Engineer: The target is an Hpt domain-containing protein from Gammaproteobacteria: MSNELPPIVDEITLNELRELLEDGFAELLRTYLNDLDADSRILEQRCMGGDAEELRKIAHKLKSASASVGAKRLSAIAFELEQMGREDELGGAVPALMRFAACAKATREALKAAMD

The starting binder is a nanobody, numbered sequentially like the target: EVQLLESGGGLVQAGDSLRLSCAASGRTFSIYWVGWFRQAPGKEREFVAAIFPSGSSTYYADSVKGRFTISRDNAKNTVYLQMNSLKPEDTAIYYCAALELFNVLGLYNAGEYDYWGQGTQVTVSS

Here is the predicted structure of the unmutated complex.
């Protein structure tokens, strides 16, 4: 059993972004959150449509973008969905999508708080 | 997939201004950071300026702050570098380059940019 869930947000990554971008930090996170909303809808559509390759592609995008902004828990769930798409084995996709949605809500709250 | 073309370089005297343009074709340019880098003879390519995809946030090397302004017009897929108060030390080949939005920790690192123009020469005589 894994006792080590990734954090919802990685403060080391967020601090690096703050130092790099200064006033632009909030804009980067807002852009990520807007993209997350749109890409989550696409993710759901690809799961429901059963298109494994398109699921892999959107999940890969979400994994990479989430990791880059420090959203490591969401990135880990996106990685699970990417693997399902890569292996064309979508039986677990709906439960993983539900976990993704719940984690995305928590991630939004944490990143909004970090913008202050 | 993105093709970049710089223009506007030339020979000028110290104190003069020049405006460089970076025109993009191919994929939608508005989703990339755009950076300007420069390379003087015998030196490594160095960061000059970068601009957020929307155009709202800009970043500059210390050596050009207050003299150079980066801007973008996403409707025209073009980024500009306005260079004022030019110095002989600004002499270089200037390159524009595009960086994926969330590869942002590589903003100042030429090695992280995915697409590059061919460069335009700027020569500032004293």
């Amino acid at each position: 059993m894994s006792n080590e869930l990734p954090p919802i947000v990685d403060e080391i990554t967020l601090n690096e972004l703050r130092e790099l971008l200064e006033d632009g930090f909030a804009e980067l996170l807002r852009t990520y959150l807007n993209d997350l909303d749109a890409d989550s809808r696409i993710l759901e559509q690809r799961c429901m449509g059963g298109d494994a390759e398109e699921l892999r592609k959107i999940a890969h995008k979400l994994k990479s973008a989430s990791a880059s902004v420090g959203a490591k828990r969401l990135s880990a769930i996106a990685f699970e969905l990417e693997q399902m798409g890569r292996e064309d084995e979508l039986g677990g996709a709906v439960p993983a999508l539900m976990r993704f949605a719940a984690c995305a809500k928590a991630t939004r709250e944490a990143l909004k708080a970090a913008m202050d | 997939e993105v093709q970049l073309l710089e223009s506007g370089g030339g020979l000028v005297q110290a104190g003069d201004s020049l405006r460089l343009s970076c025109a993009a074709s191919g994929r939608t340019f508005s989703i990339y950071w755009v950076g300007w880098f420069r390379q003087a003879p015998g030196k490594e390519r160095e960061f000059v300026a970068a601009i957020f995809p929307s155009g709202s946030s800009t970043y500059y090397a210390d050596s050009v702050k207050g003299r150079f302004t980066i801007s973008r017009d996403n409707a025209k897929n073009t980024v500009y570098l306005q260079m004022n108060s030019l110095k002989p030390e600004d002499t270089a080949i200037y390159y524009c380059a595009a960086l994926e939005l969330f590869n942002v920790l590589g903003l100042y690192n030429a090695g992280e940019y995915d697409y590059w123009g061919q460069g335009t020469q700027v020569t500032v005589s004293s």

Analyst: Everything said here about structures and binding comes from computed predictions, and none of it is measured.

Engineer: The first mutant carries L107V, in the binder's CDR3. What happens?

Analyst: Computed binding goes down. Leucine at 107 only grazes the target's L20 and L21, and the shorter valine keeps no steady contact. The binder's V104 picks up contacts with the target's L17 and L28, but that does not compensate. Even a light touch on this hydrophobic patch may matter, or leucine may help shape the loop. The starting design remains the baseline.

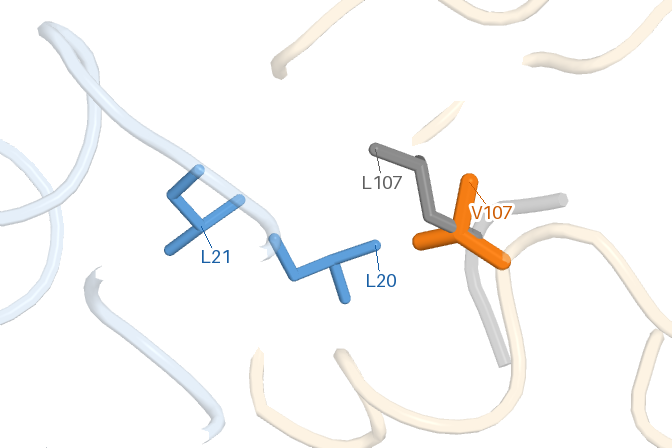
L107V beside the target's L20 and L21, with the old side chain in gray, the new one in orange and target residues in blue. Throughout, dashed lines are the polar contacts of just the one model drawn; the discussion ignores those that don't recur across predictions.

Engineer: What about S54G, in CDR2?

Analyst: Predicted binding is essentially unchanged. The serine hydroxyl makes a hydrogen bond to the target's E27, and glycine, with no side chain, gives it up. That bond seems dispensable, perhaps because water can satisfy an exposed glutamate about as well. With nothing gained, the baseline keeps its serine.

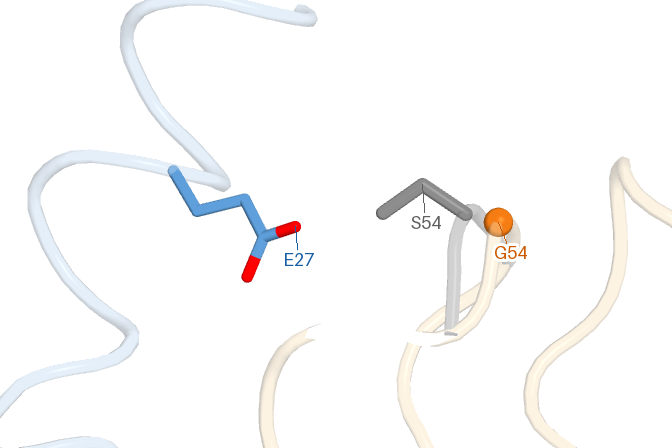
S54G and the target's E27.

Engineer: And Y59T, also in CDR2?

Analyst: That mutant is predicted to bind far worse. The tyrosine lies against the target's L21 and hydrogen-bonds to the same residue's backbone. With threonine, the prediction no longer settles on a reliable pose, so there are no new contacts to describe. Threonine has a hydroxyl too, but it presumably lacks the reach to place it there, and it has no ring to cover the leucine.

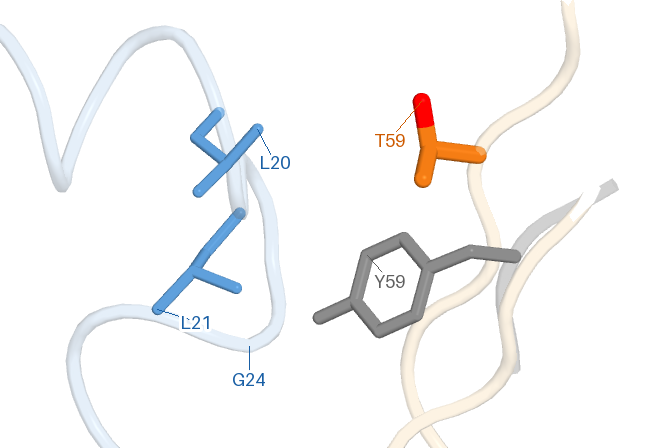
Y59T with the target's L20, L21 and G24.

Engineer: How does F102Q in CDR3 fare?

Analyst: It is predicted to bind worse. The phenylalanine nestles among the target's L28, Y32, A65 and V69, while its backbone hydrogen-bonds to the target's S68. Glutamine only skims the target's S64 and S68. A flexible, polar side chain is probably a poor substitute for a flat ring in this largely hydrophobic pocket, so the baseline stands.

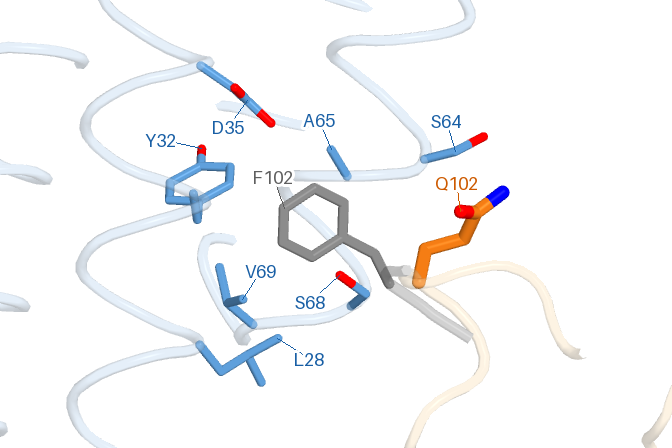
F102Q among the target's L28, Y32, D35, S64, A65, S68 and V69.

Engineer: Suppose S57T in CDR2 and L107W in CDR3 go in together.

Analyst: Computed binding drops sharply. In the baseline, the binder's S57 lightly touches the target's G24, and its L107 brushes the target's L20 and L21. The mutant cannot be placed on the target with confidence. Both replacements add bulk, so crowding is plausible, but neither can be singled out as the cause. Neither is kept.

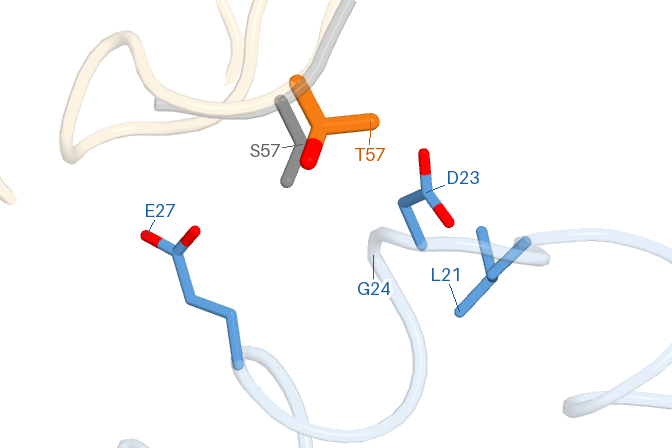
S57T, one of the paired replacements, with the target's L21, D23, G24 and E27.

Engineer: What does L101G do in CDR3?

Analyst: The prediction is for much worse binding, and the pose becomes uncertain. This leucine makes only glancing contact with the target's L28, T31 and D35, which hardly explains so large a loss. Glycine frees the backbone as well as removing the side chain, so it may loosen the loop that presents the binder's neighboring F102 to its pocket.

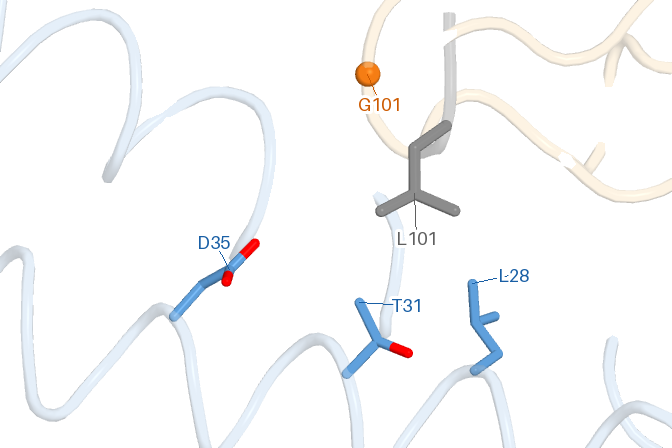
L101G near the target's L28, T31 and D35.

Engineer: Back in CDR2, what about Y59S?

Analyst: Computed binding falls steeply. As with threonine, no dependable pose emerges, and the tyrosine's packing and backbone hydrogen bond at the target's L21 can no longer be counted on. The two results together suggest that a hydroxyl alone is not enough here. It likely needs the ring to carry it to the target and bury the leucine on the way.

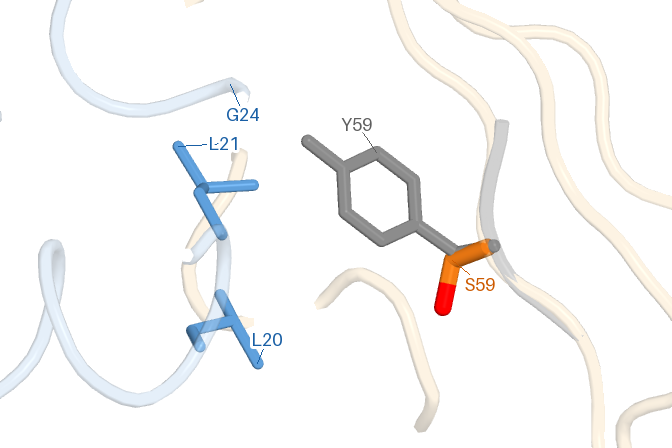
Y59S, laid onto the baseline's pose, with the target's L20, L21 and G24.

Engineer: And L107F in CDR3?

Analyst: This one is predicted to bind worse. Phenylalanine does rest against the target's L20 and L21, which leucine only grazes, and the binder's V104 gains contacts with the target's L17 and L28. The contacts therefore don't explain the loss. Since the smaller valine also loses ground, leucine's particular shape may suit the loop better than either. The baseline is still the starting design.

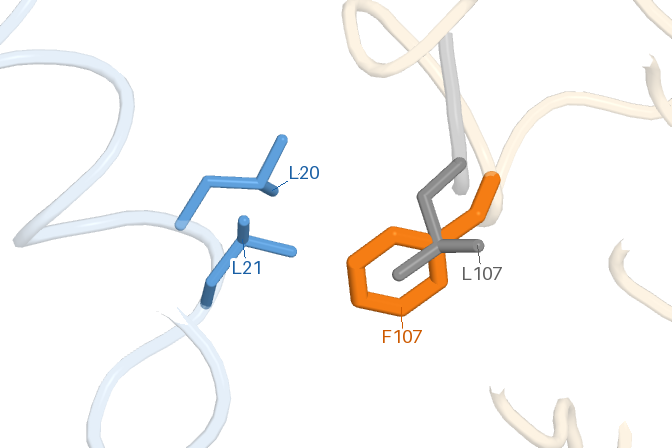
L107F beside the target's L20 and L21.

Engineer: What comes of F102Y in CDR3?

Analyst: Computed binding goes up. Tyrosine preserves the ring's contacts with the target's L28, Y32, A65 and V69, along with the backbone hydrogen bond to the target's S68. It also adds hydrogen bonds to the target's D35 and to the backbone of the target's Y32. The pocket appears to have a polar edge that the hydroxyl can use while the ring stays seated. This mutant becomes the baseline.

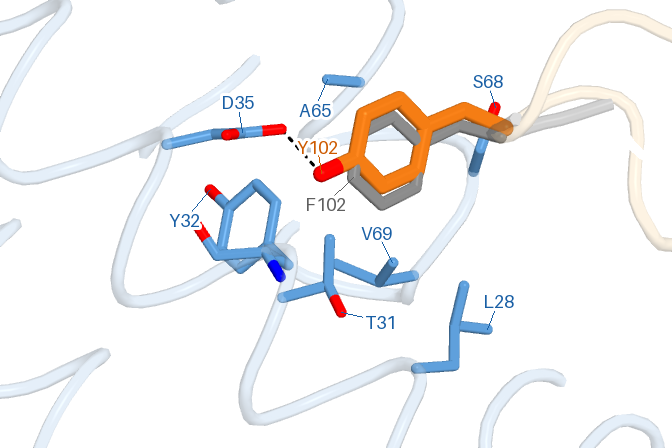
F102Y among the target's L28, T31, Y32, D35, A65, S68 and V69.

Engineer: On that baseline, what about S56I in CDR2 with Y102S in CDR3?

Analyst: The pair is predicted to bind much worse. Serine at 102 contacts only the target's S64, giving up the tyrosine's pocket contacts and hydrogen bonds. Isoleucine at 56 leans on the target's E27, which the serine there only grazes in this baseline. The binder's S57 also gains a hydrogen bond to that glutamate, and its V104 meets the target's L17. The emptied pocket is the likelier cause, given the glutamine result, though the two replacements are not separated. Both are discarded.

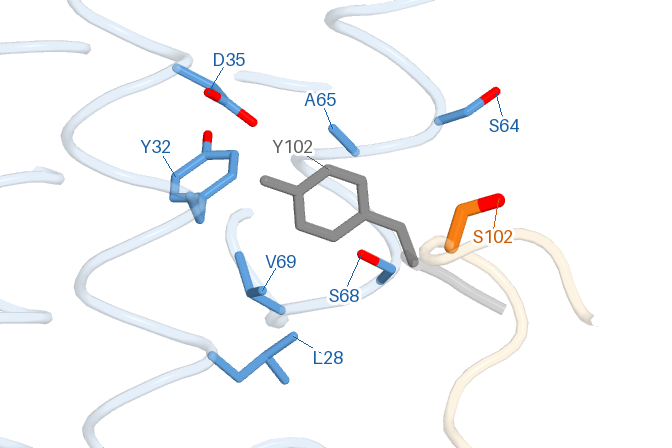
Y102S, one of the paired replacements, with the target's L28, Y32, D35, S64, A65, S68 and V69.

Engineer: How about S56K in CDR2 with L105R in CDR3?

Analyst: Together they are predicted to bind better. Leucine at 105 sits against the target's L17, whereas arginine forms a salt bridge with the target's E16 and a hydrogen bond to its T13. A long, positive side chain plausibly suits this polar, acidic spot. Lysine at 56 only skims the target's E27, as serine does, while the binder's S57 gains a hydrogen bond to that residue. The contacts point toward the arginine, but the gain belongs to the pair, and both enter the baseline.

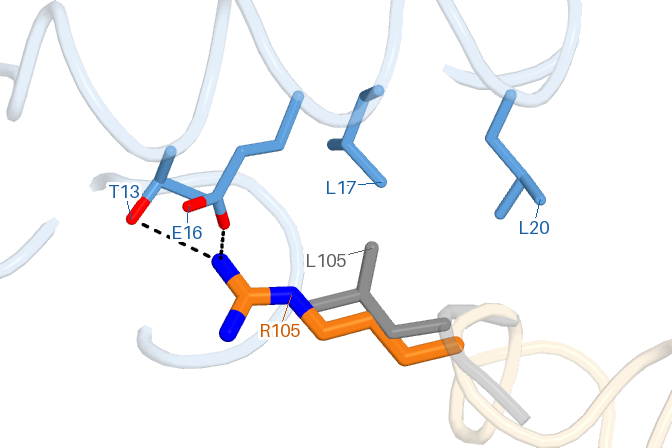
L105R, one of the paired replacements, with the target's T13, E16, L17 and L20.

Engineer: What if F52Y in CDR2 is combined with Y102V in CDR3?

Analyst: Computed binding goes down, and the binder shifts on the target. Valine at 102 only brushes the target's S64, A67 and S68. The ring at 52 trades the target's E27 for T31 while staying on L28. The binder's W33 slides from the target's L21 to L28, and its I31 meets the target's K61. The binder's S54 and S57 both let go of the target's E27, with S54 bonding to the target's D35 instead.

Valine is hydrophobic but probably too short to anchor the pocket, although F52Y could also contribute to the shift. The baseline takes neither.

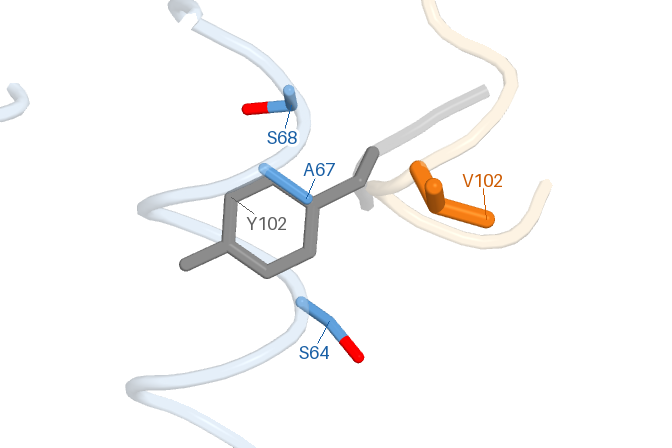
Y102V, with the previous binder laid onto the new pose, near the target's S64, A67 and S68.

Engineer: What does K56G do in CDR2?

Analyst: Predicted binding stays about level. Lysine and glycine both make only slight contact with the target's E27, and the binder's S57 adds a backbone hydrogen bond to it. The lysine side chain thus seems to contribute little, which supports the inference that R105 drives the earlier gain. The baseline keeps K56, since glycine offers no clear advantage.

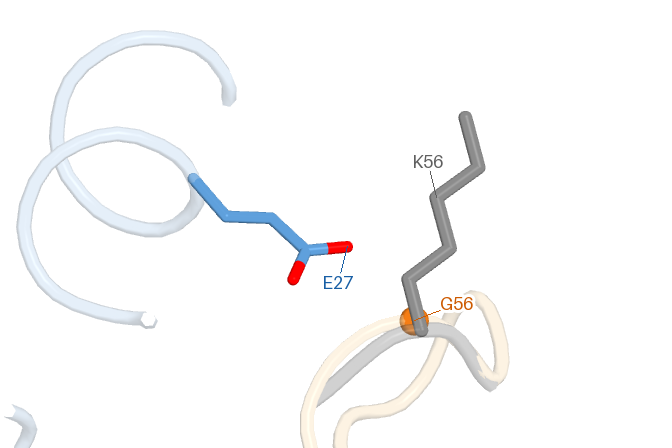
K56G and the target's E27.

Engineer: And S54V in CDR2 with Y108V in CDR3?

Analyst: Worse binding is predicted. Valine at 54 swaps the hydrogen bond to the target's E27 for contact with its T31. Valine at 108 loses the tyrosine's hold on the target's L20. The binder's K56 and S57 gain backbone hydrogen bonds to the target's E27, but its Y102 loses the bond to the backbone of the target's Y32.

Because glycine is tolerated at 54, the missing ring at 108 is a reasonable suspect. Valine at 54 could carry its own cost, however, so the cause stays open. Neither is kept.

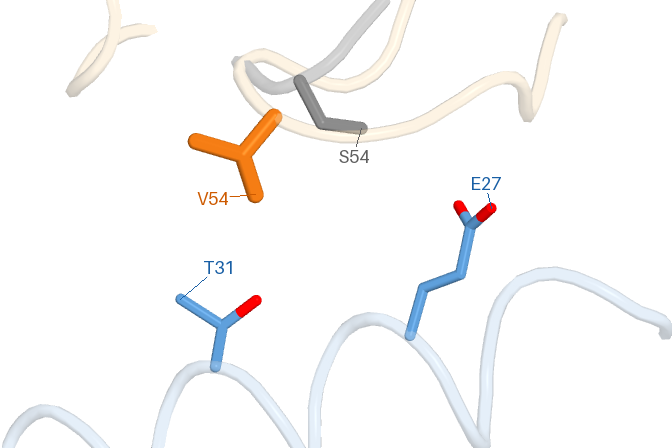
S54V, one of the paired replacements, with the target's E27 and T31.

Engineer: What about Y102N alone, in CDR3?

Analyst: Computed binding takes a large fall. Asparagine touches the target's S64 and A65, but loses the contacts with its L28, Y32 and V69 and all the tyrosine's hydrogen bonds. The binder's V104 gains contact with the target's L28 without making up the difference. With no second replacement involved, this suggests that polar groups help here only when a ring fills the pocket and positions them.

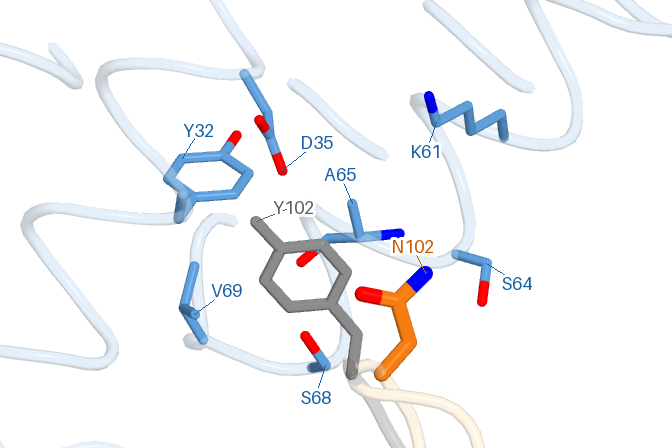
Y102N among the target's Y32, D35, K61, S64, A65, S68 and V69.

Engineer: How does S57R in CDR2 fare?

Analyst: It is predicted to bind far worse, despite attractive contacts. Serine hydrogen-bonds to the target's E27. Arginine makes a salt bridge to that glutamate, lies against the target's D23 and G24, and hydrogen-bonds to the D23 backbone. The binder's V104 also gains contact with the target's L17 and L28. None of this explains the loss. Fitting a large, charged group so close to the target may be costly, and the baseline keeps its serine.

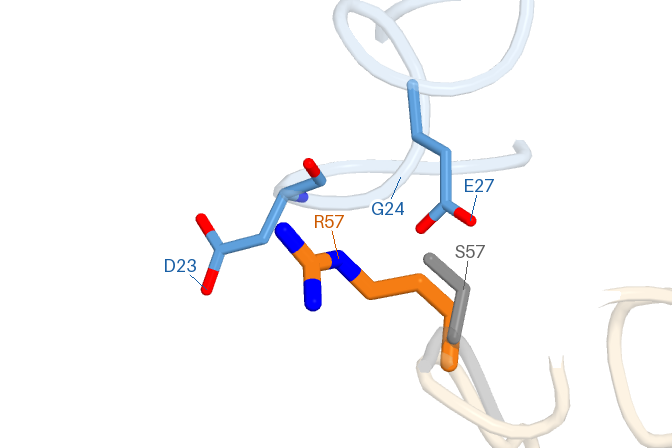
S57R with the target's D23, G24 and E27.

Engineer: Which design comes out best overall?

Analyst: The one carrying S56K, F102Y and L105R. It is predicted to bind far better than the starting design, with a confidently modelled interface.

Its sequence is: EVQLLESGGGLVQAGDSLRLSCAASGRTFSIYWVGWFRQAPGKEREFVAAIFPSGKSTYYADSVKGRFTISRDNAKNTVYLQMNSLKPEDTAIYYCAALELYNVRGLYNAGEYDYWGQGTQVTVSS

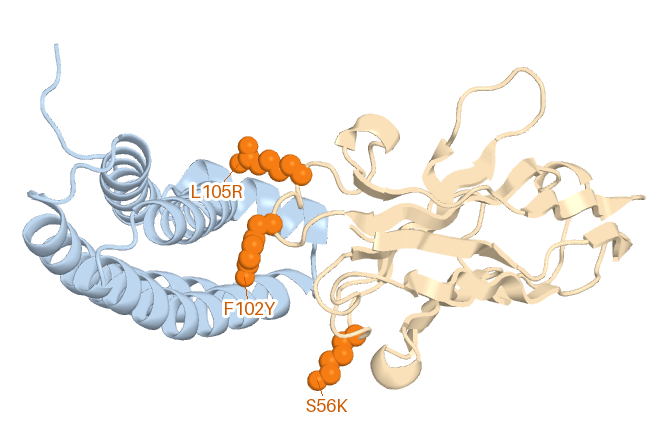
The whole final complex, with the target in pale blue, the binder in pale orange and the side chains that differ from the start as orange spheres.

Engineer: So what does this target want from a binder?

Analyst: The predictions favor an aromatic anchor at binder position 102, preferably tyrosine, filling the helical pocket formed by the target's L28, Y32, A65 and V69 and bonding to its D35. They also favor tyrosine at 59, which joins the binder's W33 and V104 around the target's L21. Arginine at 105 appears to suit the target's E16 and T13. The binder's F52 and Y108 cover the target's L28 and L20 respectively, though neither is changed on its own.

Near the target's E27, the predictions favor keeping serine at binder position 57, while 54 and 56 each tolerate glycine. They also favor leaving the leucines at 101 and 107, light as their contacts are. They argue against non-aromatic side chains at 102, small ones at 59, glycine at 101 and arginine at 57, and against assuming that extra contacts mean better computed binding.